# Side-chain substitutions in a minibinder against an ArsR-type helix-turn-helix protein

A helical proline stands out in this binding site, offering a small nonpolar ring on a surface rich in serines and arginines. The target is an HTH arsR-type domain-containing protein from Actinomycetota, and the sequence used may be just one domain of it.

Target sequence: MIQMPVPLYEAKAEFFRMLGHPVRIRVLELLQDGPKPVRDLLAAIEVEPSNLSQQLAVLRRSGIVTATRTGSTVVYALAGGDVAELLAAARRILAVLLADRQDLLAELRAAETTR

Starting minibinder, 94 residues: SEFVAEANDEYFVLVVDATDAFQAAMEAGQAEEHLESVKRQFRAIEARFVAKGIAEGATEAELEKVRRRAKGLMKFLIDYFEGDLREWRRFNGQ

All structures and binding effects here are computed rather than measured, so any of them could be mistaken.

The binder meets the target with helices 1 and 3, both of which touch that proline, P49. Helix 1 lays F12, V13 and V16 across a patch that includes target V38, A67 and V74, while its acidic residues pair with target R39, R60 and R69. Helix 3 follows the target from E48 to R61. Both chains have an R69, so watch which one is meant.

Each design is compared with the working design, meaning the best so far, beginning with the starting sequence.

## E6Q+D17M

E6Q+D17M is predicted to be strongly deleterious and is dropped. On binder helix 1, E6 only grazes target R39, whereas D17 rests against target R69 and forms a salt bridge with it. The variant has no reliable pose. Losing the bridge is the likelier cause, since methionine cannot replace a carboxylate, but the two substitutions are not separated.

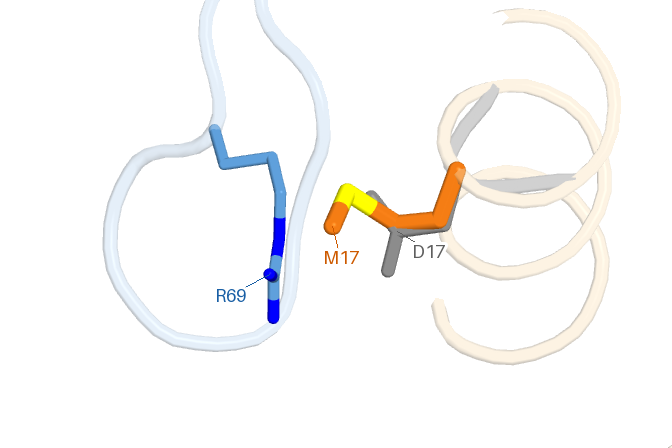
D17M near target R69, with the variant laid onto the earlier pose, the old side chain in gray, the new one in orange and the target residue in blue. Throughout, dashed lines are the polar contacts of just the one model drawn; the text follows the consensus of the predictions, so the two can differ.

## D20A

D20A underperforms badly in silico. Binder D20, further along helix 1, forms a salt bridge with target R60. Alanine has neither the charge nor the reach for that, and the binder can no longer be placed with confidence. The ion pair probably helps anchor this end of the helix, and D20 stays.

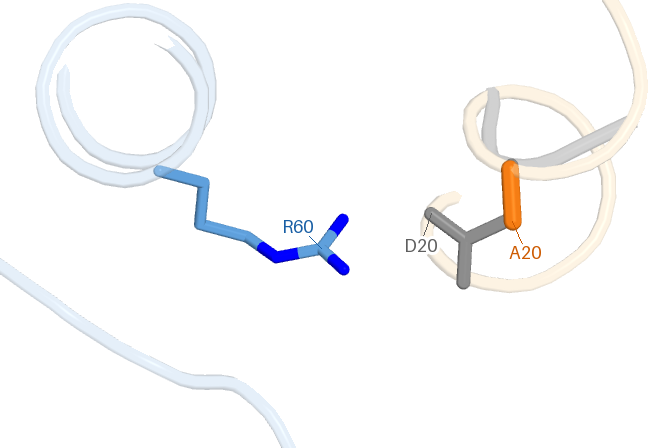
D20A beside target R60, with the variant superimposed on the earlier pose.

## R68A+G72L

R68A+G72L is predicted to be harmful. Both positions are on binder helix 3, where R68 brushes target E48 and G72 brushes target S50. Leucine adds nonpolar bulk beside polar residues, and alanine removes a positive charge near an acid. Either could matter, but the variant's pose is too uncertain to tell. Neither is kept.

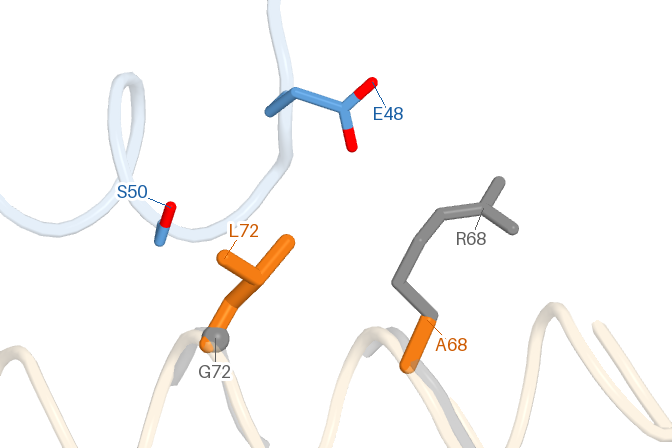
R68A+G72L overlaid on the earlier pose, with target E48 and S50.

## D9N

D9N is predicted to be very harmful. D9, on binder helix 1, pairs with target R39, and with asparagine there no dependable pose emerges. Asparagine keeps roughly the same size and can still hydrogen-bond, so the result points to the negative charge itself. The starting sequence remains the working design.

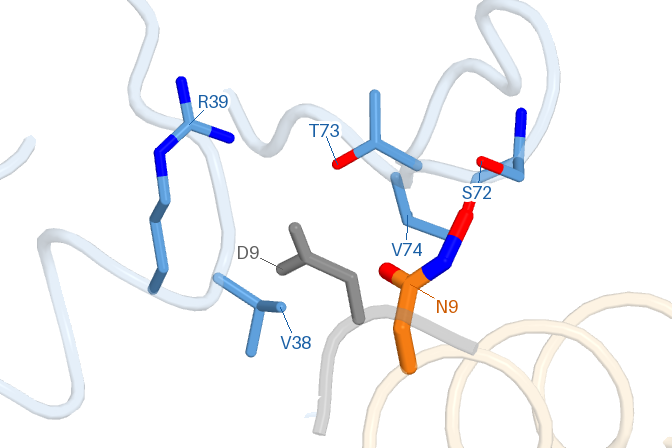
D9N among target V38, R39, S72, T73 and V74.

## F3L+G72E

F3L+G72E outperforms the starting sequence in silico and becomes the working design. Binder position 3, on helix 1, makes no lasting target contact with either side chain. At binder position 72, a glycine that skims target S50 becomes a glutamate close to target E48, which would normally be repulsive. The contacts do not explain the gain, and neither substitution can be credited alone.

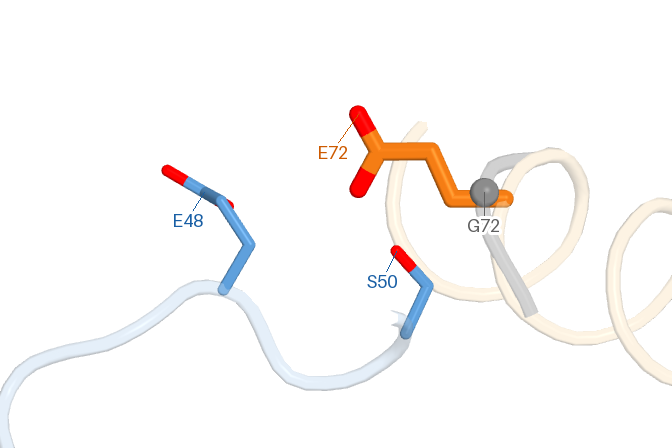
G72E with target E48 and S50.

## E72T+L73N

E72T+L73N is predicted to be highly deleterious and is set aside. In the working design, binder E72 lies near target E48, and L73 sits against target P49 and S50. The variant's placement is unresolved. A leucine suits the proline ring better than a polar amide does, which may account for the loss, although E72T could contribute too.

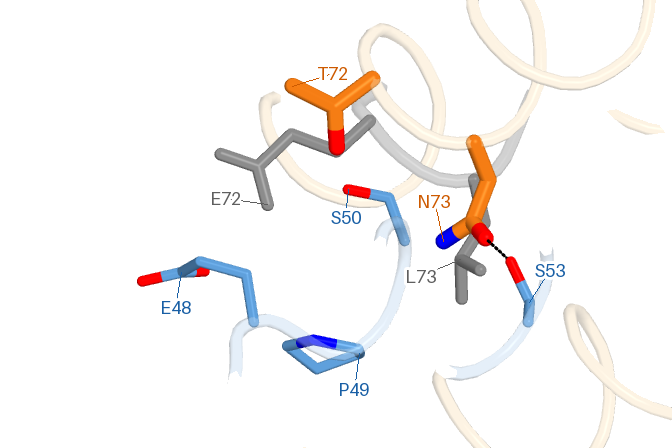
E72T+L73N with target E48, P49, S50 and S53.

## D9L

In silico, D9L underperforms by a wide margin. In this working design, binder D9 touches target T73 as well as bridging to target R39. Leucine could in principle offer nonpolar contact, yet it gives no trustworthy pose. As with asparagine, the missing carboxylate seems to be the problem, and D9 is retained.

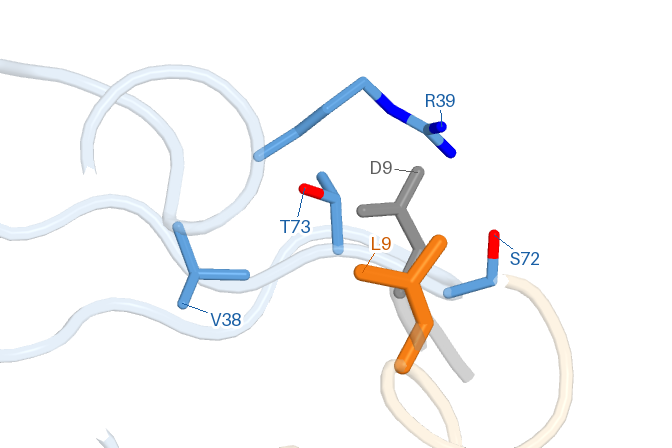
D9L near target V38, R39, S72 and T73.

## Y80E

Y80E is predicted to be deleterious and is not adopted. Y80, on binder helix 3, lies against target A57 and R61 and hydrogen-bonds to that arginine. Glutamate might look like a natural partner for R61, but it makes no persistent target contact, and the bridge from binder D84 to target R61 also disappears. The tyrosine ring may hold the arginine in position for D84.

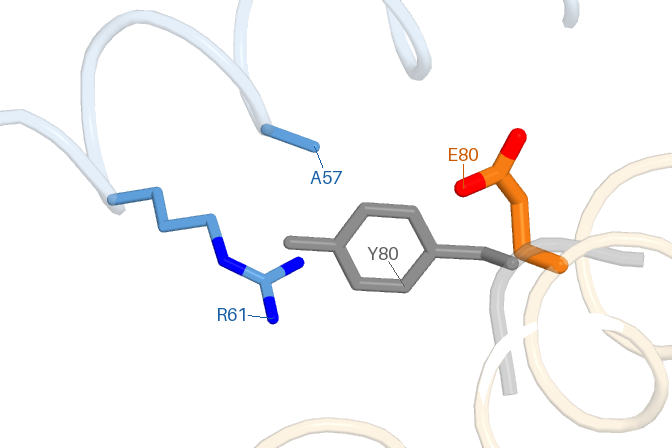
Y80E with target A57 and R61.

## D9T+F76Q

D9T+F76Q is predicted to be severely harmful and is discarded. Binder D9 again gives up the charge that pairs with target R39. On helix 3, the ring of F76, which covers target S53 and Q54, becomes a flexible amide. No convincing pose results. The earlier D9 variants suggest that D9T could be enough to cause this, so the cost of F76Q is unknown.

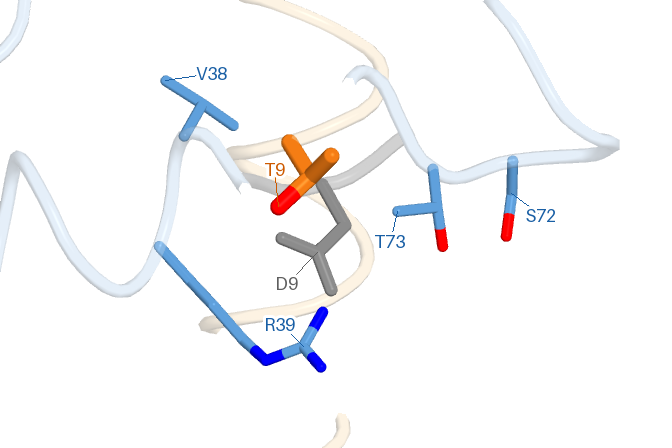
D9T beside target V38, R39, S72 and T73.

## D17R+L73Y

D17R+L73Y underperforms in silico, leaving the working design unchanged. At binder position 17, the salt bridge with target R69 turns into a close approach of positive charges. Binder Y73 keeps leucine's contacts with target P49 and S50 and also reaches S53.

Elsewhere, binder T19 gains a hydrogen bond to target R60, while binder D9 loses its contact with target T73 and binder Y80 its hydrogen bond to target R61. Charge repulsion is a plausible cause, but the effect of L73Y is not isolated.

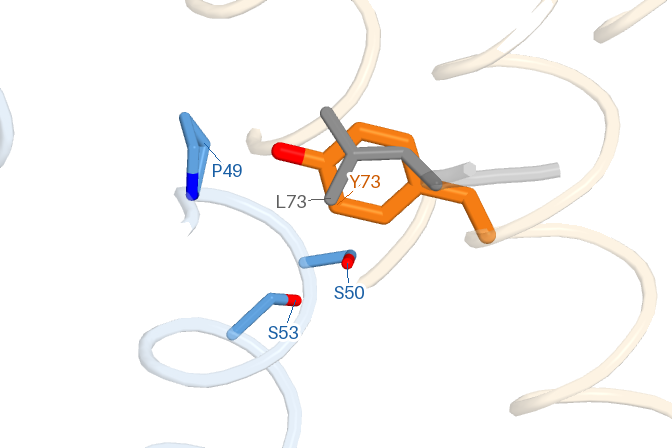
L73Y with target P49, S50 and S53.

## Y80R

Y80R is predicted to be strongly deleterious, so Y80 stays. The binder tyrosine's packing with target A57 and R61, and its hydrogen bond, give way to a positive charge beside R61. Both Y80 variants lose the aromatic ring, and added repulsion may explain why arginine fares worse than glutamate.

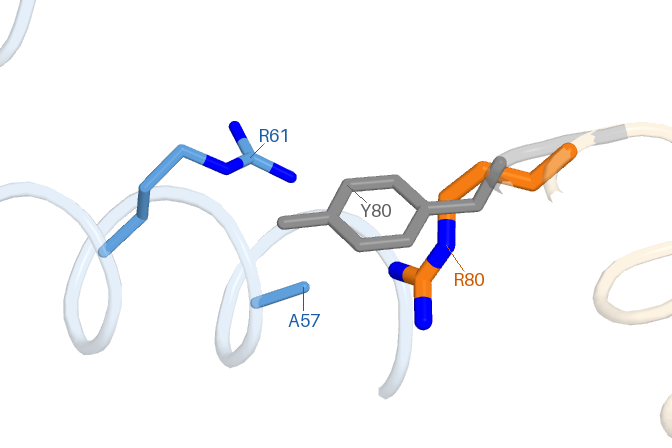
Y80R next to target A57 and R61.

## F81L

F81L is predicted to be beneficial and joins the working design. Position 81 follows Y80 on binder helix 3, but neither phenylalanine nor leucine there keeps up any contact with the target. The smaller hydrophobic side chain might help the binder's own helices settle together, though the interface contacts offer no explanation.

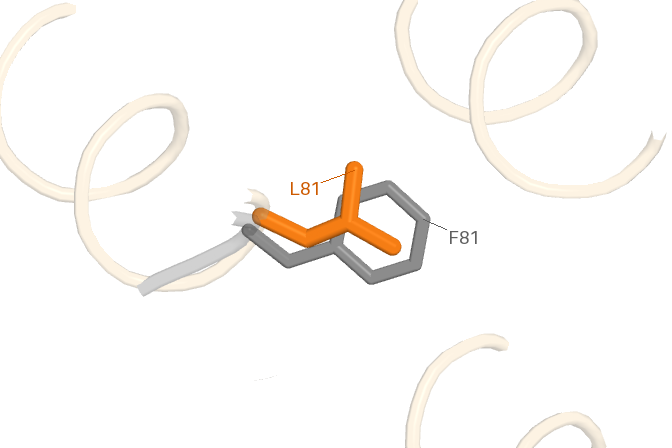
F81L on the binder, with no target residue close enough to draw.

## N8Y

N8Y underperforms sharply in silico and is left out. N8, on binder helix 1, makes only glancing contact with target L42 and P49 in this working design, whereas tyrosine packs against both. The added contact does not account for the loss. Perhaps the large ring is awkward to accommodate here, and more contact need not mean better predicted binding.

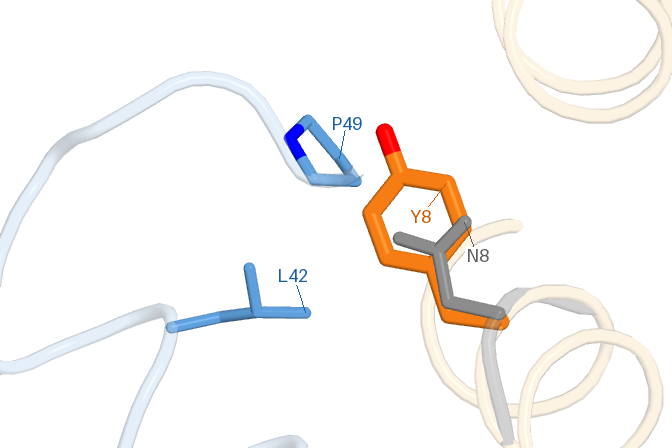
N8Y with target L42 and P49.

## V13Y

V13Y is predicted to be very harmful and is rejected. V13, on binder helix 1, nestles against R69, T73 and V74 on the target's strands. With tyrosine, the complex has no well-defined arrangement. A space that suits a compact valine probably cannot take a long aromatic side chain.

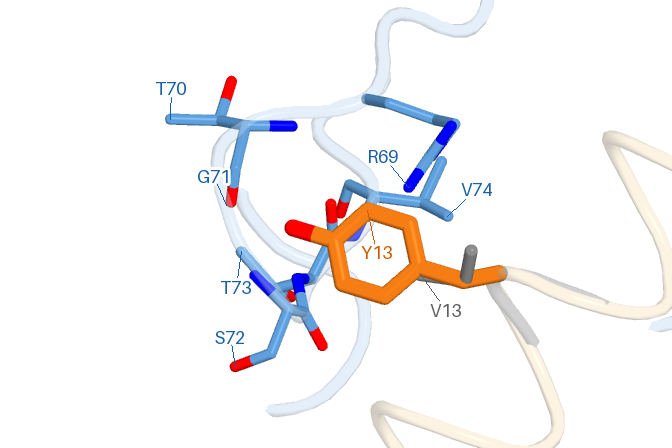
V13Y laid onto the earlier pose, with target R69, T70, G71, S72, T73 and V74.

## T19S

T19S is predicted to be neutral and is not carried forward. At this position on binder helix 1, threonine and serine both just reach target R60, so the methyl group appears dispensable. A new contact between binder F91 and target M1 brings no evident advantage.

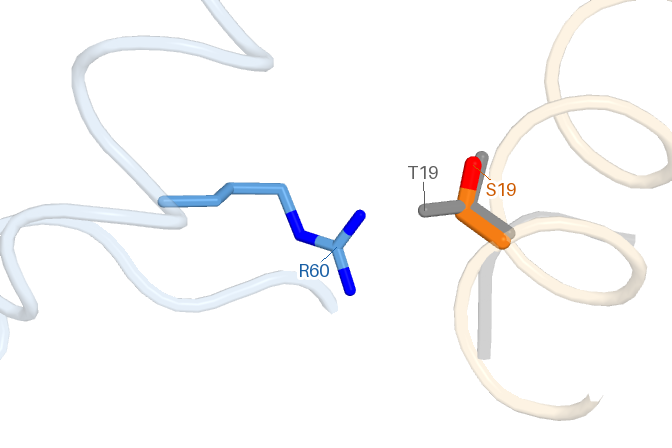
T19S near target R60.

## R69D

R69D on the binder is predicted to be helpful and enters the working design. The original helix 3 arginine forms a salt bridge with target E48 and touches target P49. Aspartate keeps the proline contact but puts a negative charge near E48, which looks unfavorable locally.

Over on helix 1, however, binder N8 now packs against target L42 and P49, and binder D9 gains a hydrogen bond to target T73. The shorter side chain may let the whole binder seat better, outweighing the lost bridge.

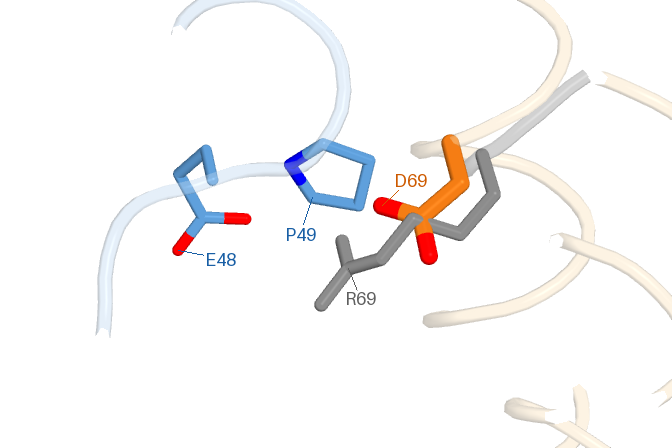
Binder R69D with target E48 and P49.

## E10D

E10D is predicted to be harmless but no real improvement, so E10 stays. Either acid at this position on binder helix 1 has only marginal contact with target S72, which may be why its length matters little. Binder D17 gains packing against target R69 without appreciably changing the outcome.

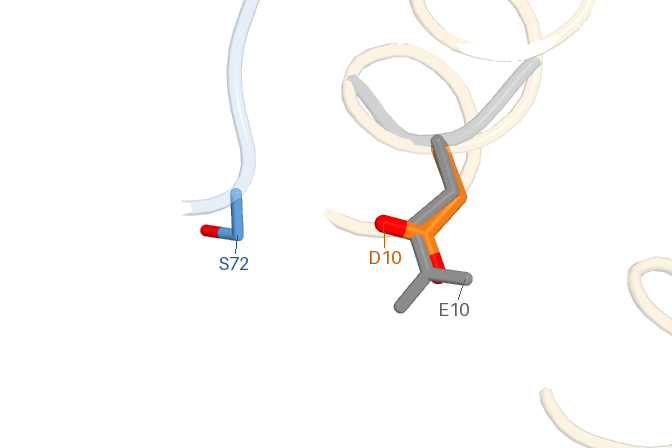
E10D beside target S72.

## The final design

The best design of the series carries F3L+R69D+G72E+F81L. It far outperforms the starting sequence in silico, and its interface is predicted with confidence.

Final sequence: SELVAEANDEYFVLVVDATDAFQAAMEAGQAEEHLESVKRQFRAIEARFVAKGIAEGATEAELEKVRRDAKELMKFLIDYLEGDLREWRRFNGQ

In this model, binder D69 and E72 both lie near target E48. Binder K65 forms a salt bridge with that glutamate, which may soften the repulsion.

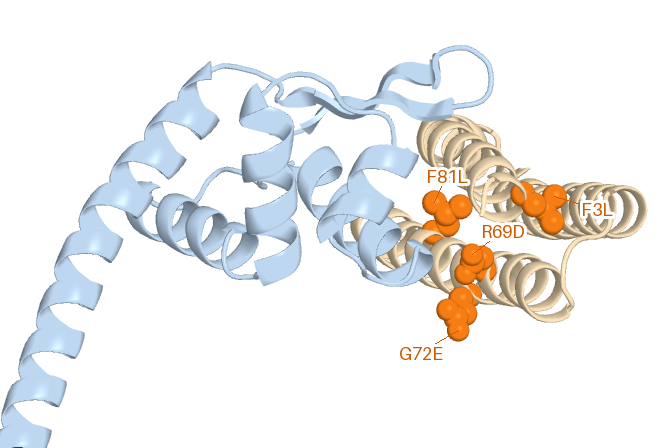
The final complex, with the target in pale blue, the binder in pale orange and the side chains that differ from the start as orange spheres.

## What this target wants from a binder

The predictions favor acids facing the target's arginines. The clearest cases are binder D9 at target R39 and binder D20 at target R60, where single substitutions are very costly. Binder D17 at target R69 fits the pattern, though it changes only in paired substitutions. Binder E2 and D84 add untested bridges to target R39 and R61, respectively.

Between these charges, the predictions favor well-fitted nonpolar side chains. Binder V13 appears to need to stay compact against the target's strands, while binder Y80 supplies a ring and a hydroxyl at target A57 and R61. Binder F12, V16, L73 and F76 complete the modelled packing, although the first two are never varied and the last two never alone.

The changes to avoid are neutralizing the key acids, placing arginine opposite target R61 and probably R69, and putting a residue as bulky as tyrosine at binder position 8 or 13. Charge matching seems less strict around target E48, where the predictions prefer aspartate to arginine at binder position 69 and accept glutamate at 72. Away from direct contact, they favor leucine over phenylalanine at binder position 81.